Target, the bacterial toxin RelE: MSYSVETIENFEREAKRLKKKYKSLKAELSQLIDDLEKNPFQGVAIRDGFYKIRLGIRSKGKGKRSGARIITCVRVVDEIVYLVSIYDKSEQTDISHETLDRLLTELP

Starting minibinder: QPPLSPNEYLREVILRAPDGRTFPITVVVNPGAMTDSQKLELMRAGFNLLVKNGVSHADALEITREKLKEEEARARAQ

Modelled complex:
């Protein structure tokens, strides 16, 4: 048994921008998606249902391997992990509760 | 553990691995239907404990899913 991994529009927009900036990111995201299908509870819980996952970006270089953050929302009844946001840690320190509230409105 | 709301209490739930071992988890519950938070915590705590103790990811998901169904039915009957 495994979970499905879905995205929302916000994630797709943010990921598209970062994939242009960091050529390795597509591969790193693909591996994370495979891992999440088997273990949907990865990362640090930041509020009810939302998790923050650290994702290394090889094309960002070793000195900047703090990389990106992925925000997920886990829906256990549906057995879905939603990828809701991705941000570059060098561009954004954290994600606000106000932003998380907005992202909730994009979830089915 | 965050402070409990007035109607909430702690309940011990027993997970059974395929080899017969049992693993208790503690969950927050209330009378009536389970909240989304309570369902998520049961699934997360159960999954993590089973995997930590050598249960495959697939079996851990199935065992915790079946336990959630049992707990939902119990809560609804109260």
């Amino acid at each position: 048994m495994s979970y499905s991994v879905e995205t929302i529009e916000n994630f797709e927009r943010e990921a598209k921008r970062l994939k242009k900036k960091y050529k390795s990111l597509k591969a790193e995201l693909s591996q994370l998606i495979d891992d999440l299908e088997k273990n949907p509870f990865q990362g640090v819980a930041i509020r009810d249902g939302f998790y923050k996952i650290r994702l290394g970006i090889r094309s960002k270089g070793k000195g900047k391997r703090s990389g990106a953050r992925i925000i997920t929302c886990v829906r256990v009844v549906d057995e879905i992990v939603y990828l809701v946001s991705i941000y570059d840690k060098s561009e954004q320190t954290d994600i606000s509760h106000e932003t998380l509230d907005r992202l909730l409105t994009e979830l089915p | 553990q965050p402070p409990l709301s007035p109607n909430e209490y702690l309940r011990e739930v027993i997970l059974r691995a395929p080899d017969g071992r049992t693993f208790p988890i503690t969950v927050v519950v209330n009378p009536g239907a389970m909240t989304d938070s309570q369902k998520l915590e049961l699934m997360r705590a159960g999954f993590n404990l089973l995997v930590k103790n050598g249960v495959s990811h697939a079996d851990a998901l199935e065992i915790t899913r079946e336990k959630l169904k049992e707990e939902e039915a119990r809560a609804r009957a109260q």

All structures and binding outcomes described here were computed, and none was measured experimentally.

## Variant 1: L49K and A75V

Neither L49 in binder helix 1 nor A75 in helix 2 made sustained contact with the target. Together, L49K and A75V were predicted to improve binding, and the variant became the incumbent. The new residues also stayed off the target, although binder M43 gained packing against target F41. The contacts did not reveal which replacement was responsible.

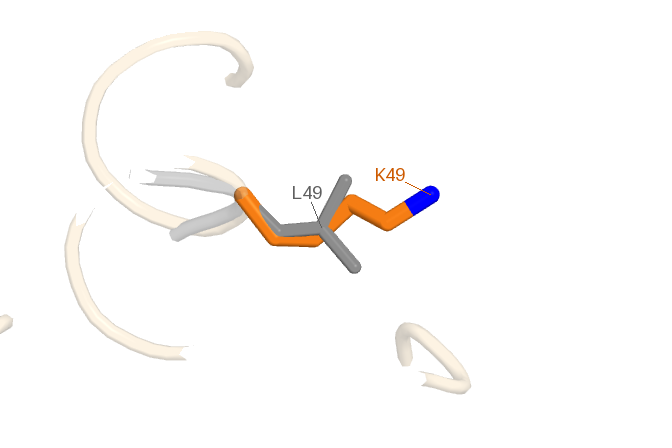
L49K, with the old side chain in gray and the new one in orange; target residues, blue in other close-ups, were too distant to be drawn. Each close-up shows one of several predicted models, with close polar atoms joined by dashes; the discussion ignores those that don't recur across predictions.

## Variant 2: F47P

F47P replaced a helix 1 phenylalanine that rested against target N39 and F41. Predicted affinity was much lower, and no reliable bound arrangement emerged. Proline probably both removed the aromatic packing and disturbed the helix, since it cannot donate a backbone hydrogen bond.

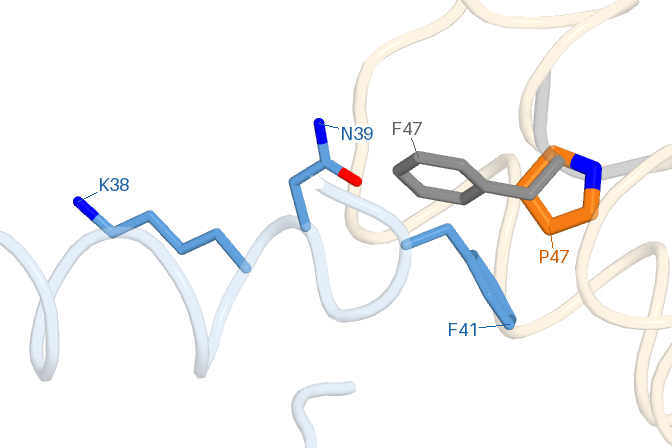
F47P superimposed on the incumbent's pose, with target K38, N39 and F41.

## Variant 3: A58F

Binder A58, in helix 2, only grazed target M1. A58F was expected to reduce affinity sharply. The binder could no longer be placed with confidence, possibly because there was too little room for a phenyl ring beside the target's N-terminus.

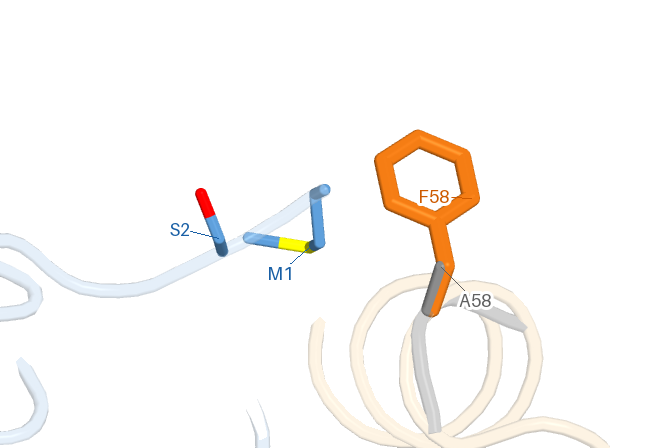
A58F overlaid on the incumbent's pose, beside target M1 and S2.

## Variant 4: R44Y and F47S

R44Y and F47S altered helix 1, where R44 lay against target F41 and Y51, and binder F47 against target N39 and F41. The pair was predicted to be very harmful and gave no dependable complex. Changing both residues may have dismantled the packing around target F41, but their effects could not be separated.

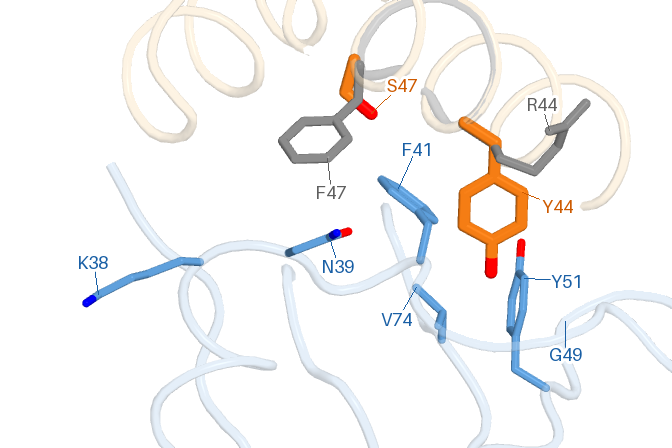
R44Y and F47S on the incumbent's pose, with target residues including N39, F41 and Y51.

## Variant 5: L61W and R65Y

In helix 2, L61W replaced a leucine contacting target M1, S2, Y3 and P40. R65Y replaced an arginine that touched target M1 and formed a salt bridge with target E79. The combination was predicted to impair binding severely, leaving the binder's placement uncertain. Crowding by either aromatic ring was a plausible cause.

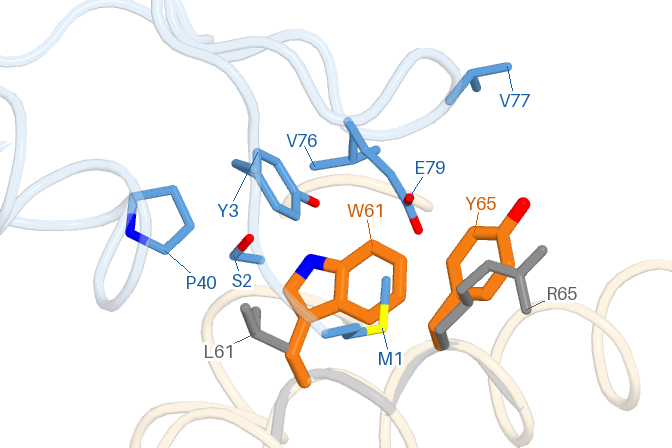
L61W and R65Y on the incumbent's pose, with target residues including M1, Y3, P40 and E79.

## Variant 6: F47L and E62W

F47L changed the helix 1 residue facing target N39 and F41, while E62W changed a helix 2 glutamate lying against target M1. Predicted affinity was far lower, with no well-defined binding mode. Leucine may have been a poor substitute for a flat ring, or tryptophan may have crowded the target's N-terminus.

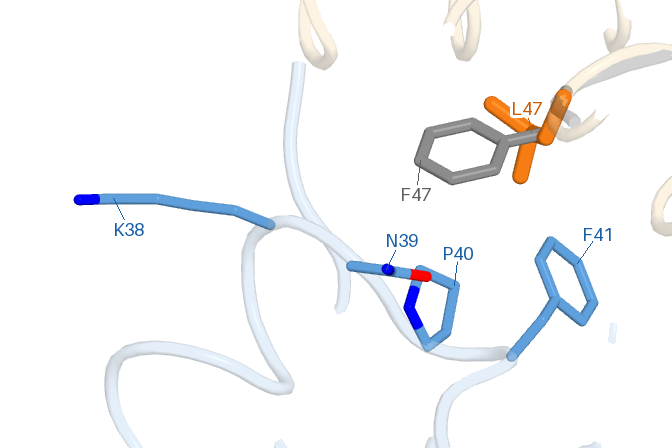
F47L superimposed on the incumbent's pose, with target K38, N39, P40 and F41.

## Variant 7: F47W

F47W alone enlarged the binder ring that met target N39 and F41. It was expected to reduce affinity greatly, and the complex could not be modelled reliably. Aromatic character thus seemed insufficient, and the site probably depended on the size and shape of phenylalanine.

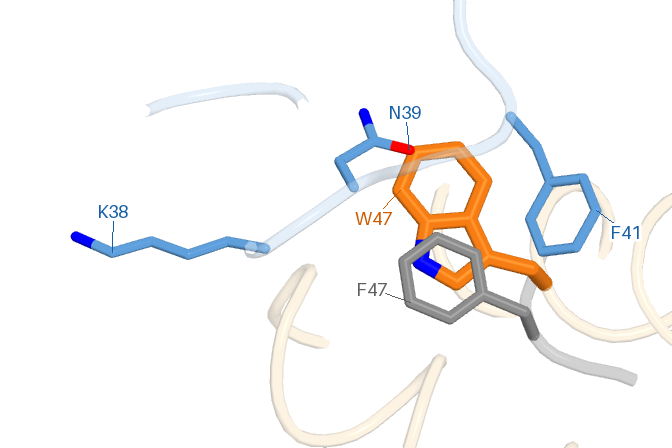
F47W with target K38, N39 and F41.

## Variant 8: L61S and E62Q

L61S shortened the helix 2 side chain nestled against target M1, S2, Y3 and P40, and E62Q neutralized its neighbor, which touched target M1. These replacements were predicted to be highly harmful, and no convincing bound structure was obtained. Loss of leucine's hydrophobic packing seemed a likelier cause than the conservative change to glutamine, although neither was tested alone.

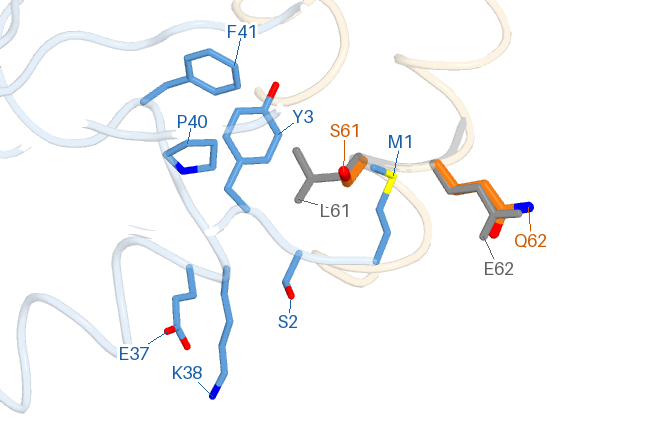
L61S and E62Q on the incumbent's pose, with target residues including M1, S2, Y3 and P40.

## Variant 9: H57N

Binder H57, in helix 2, leaned against target K38. H57N was expected to enhance affinity and was carried forward. Asparagine kept the packing and added a hydrogen bond to the backbone of target K38. Its compact amide probably met the main chain with better geometry than the histidine ring could.

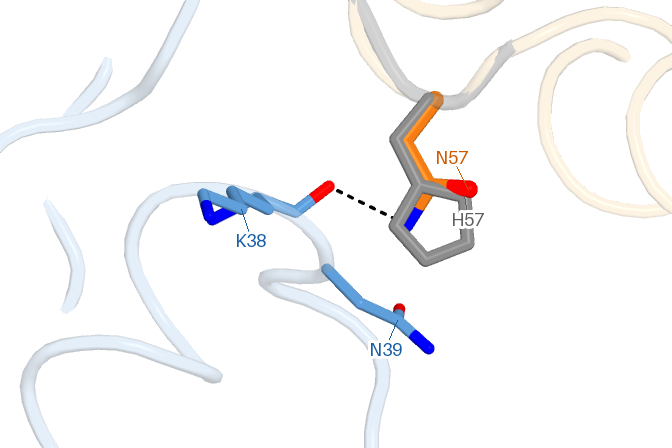
H57N with target K38 and N39.

## Variant 10: I14T and T64A

I14T in binder strand 1 and T64A in helix 2 changed residues with no persistent target contact. Predicted affinity was higher, so both replacements entered the incumbent. Neither new residue engaged the target, and the contacts left the gain unexplained.

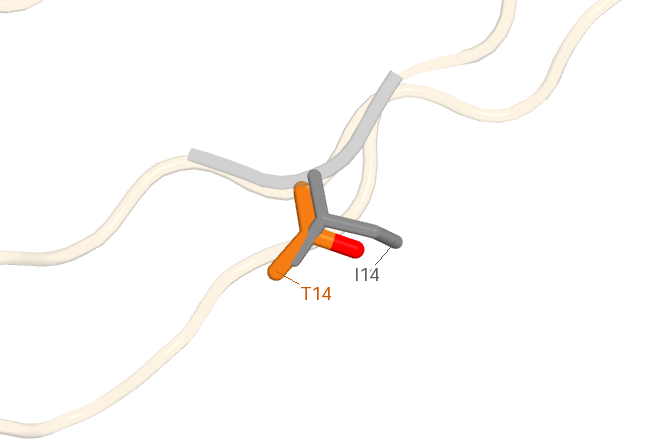
I14T, with no target residue near enough to be drawn.

## Variant 11: N57Y

N57Y replaced the helix 2 asparagine that touched target K38 and hydrogen-bonded to its backbone. The replacement was predicted to impair binding, and asparagine was retained. Tyrosine contacted target K38 and N39 but, like the original histidine, lacked the hydrogen bond. That bond therefore appeared more valuable here than broader packing.

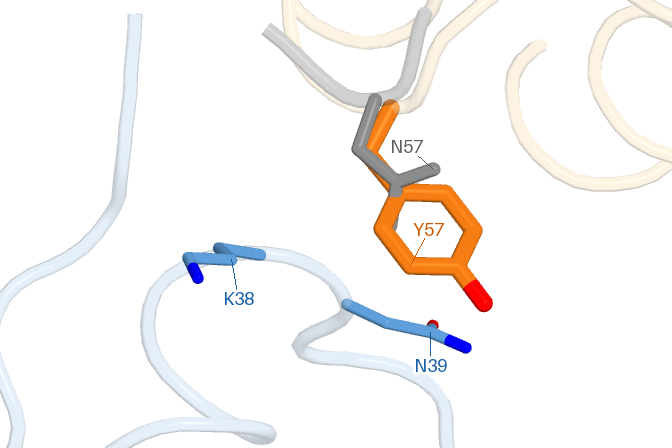
N57Y with target K38 and N39.

## Variant 12: L40H

Binder L40, in helix 1, sat against target F41 and V74. L40H was predicted to be helpful and joined the incumbent. Histidine preserved those contacts, extended to target G49, Y51 and V76, and hydrogen-bonded to Y51, while binder M43 lost its contact with target F41. A flat ring bearing polar nitrogens probably suited this patch, where nonpolar surface adjoined a hydrogen-bonding partner.

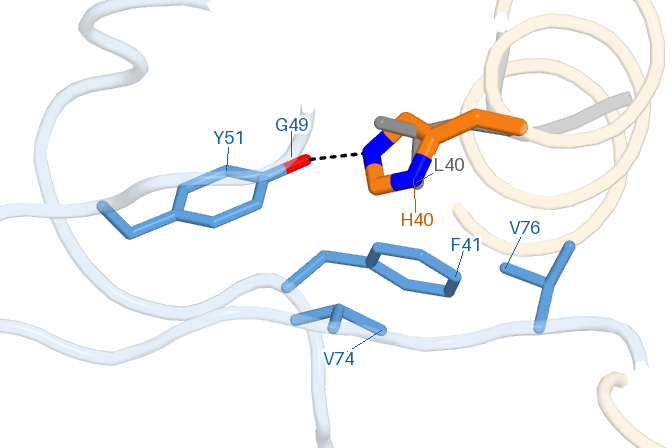
L40H with target F41, G49, Y51, V74 and V76.

## Variant 13: K49A

K49A removed the helix 1 lysine introduced in variant 1, which had no lasting target contact. The change was predicted to be harmless but offered no gain, so the incumbent stood. Alanine likewise stayed clear of the target, suggesting that the earlier improvement had not required lysine itself.

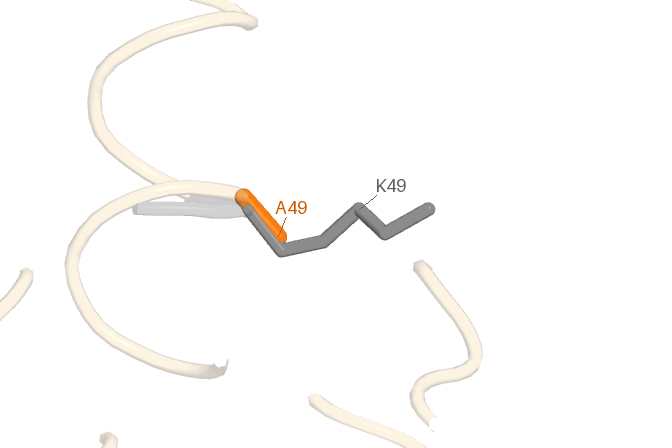
K49A, with no target residue within drawing distance.

## Variant 14: K39A

Binder K39, in helix 1, lightly brushed target V76 and V77. With K39A, predicted affinity was lower, and lysine was kept. Alanine retained only a marginal contact with target V76. The long aliphatic portion of lysine may have helped cover the valines, though such light contacts explained the loss only weakly.

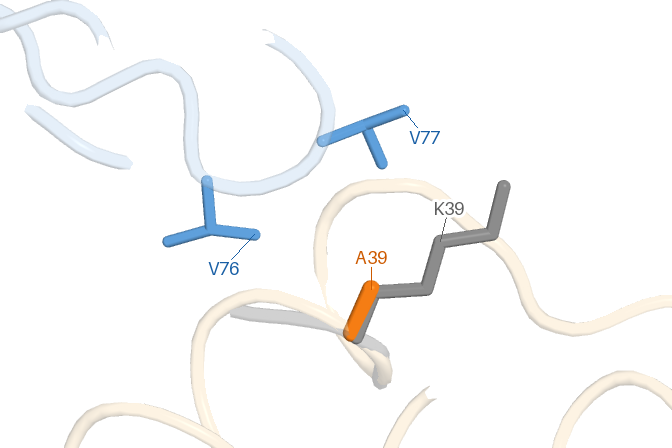
K39A with target V76 and V77.

## Variant 15: R65G

R65G removed the helix 2 side chain that contacted target M1 and formed the salt bridge with target E79. Predicted affinity was essentially unchanged, and the replacement was not adopted. Glycine made no stable target contact; binder A58 and E62 also lost their packing against target M1, as did binder H40 against target V76. In exchange, binder M43 met target Y3 and F41, and binder L68 met target V76.

The salt bridge thus appeared dispensable, perhaps because the new hydrophobic packing compensated. Its loss alone was therefore unlikely to explain variant 5.

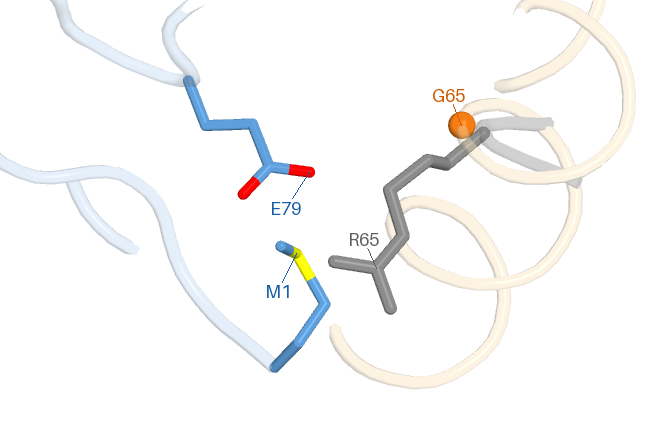
R65G with target M1 and E79.

## Variant 16: K39M

K39M replaced the helix 1 lysine that skirted target V76 and V77. It was expected neither to enhance nor to reduce affinity, and the incumbent remained. Methionine packed against target V77. Taken with K39A, this suggested that side-chain length mattered more here than positive charge.

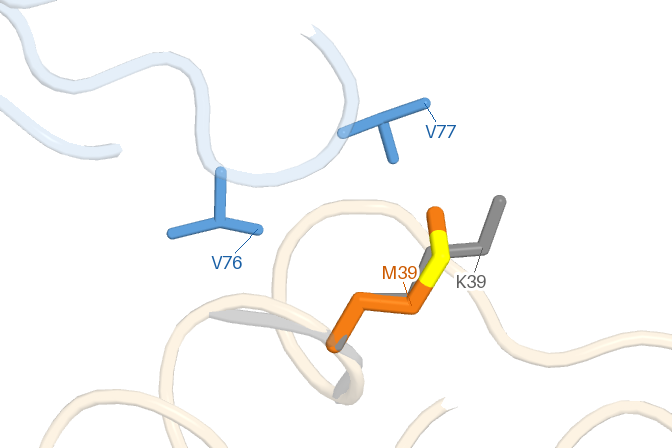
K39M with target V76 and V77.

## Final design and target preferences

The best design was variant 12, which carried I14T, L40H, L49K, H57N, T64A and A75V. Its predicted affinity was much higher than that of the starting design, and its interface was modelled with confidence.

Final sequence: QPPLSPNEYLREVTLRAPDGRTFPITVVVNPGAMTDSQKHELMRAGFNKLVKNGVSNADALEIAREKLKEEEARVRAQ

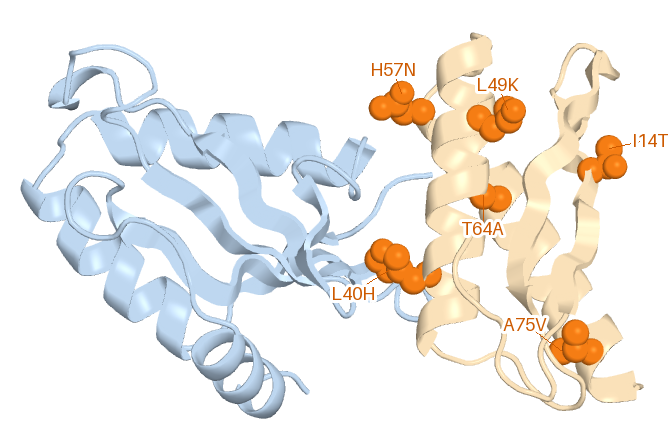
The whole final complex, with the target in pale blue, the binder in pale orange and side chains differing from the start as orange spheres.

On binder helix 1, the predictions favored close packing around target F41. This came from phenylalanine at 47, arginine at 44 (never varied alone) and a histidine at 40 that also hydrogen-bonded to target Y51. Binder M43 covered target V76, and a long side chain at binder position 39, either lysine or methionine, was preferred to alanine.

On helix 2, they favored asparagine at 57 for its hydrogen bond to the backbone of target K38, and leucine at 61 against target M1, Y3 and P40. A small residue suited binder position 58, where alanine in the final model formed a backbone-to-backbone hydrogen bond with target M1. Binder E62 and R65 also touched that methionine, although the arginine appeared optional.

The predictions argued against proline or tryptophan at binder position 47, aromatic rings at 57 or 58, and truncation at 39. On the less direct evidence of paired replacements, they also discouraged serine or leucine at 47, a much larger or smaller residue at 61, and added aromatic bulk at 44, 62 or 65.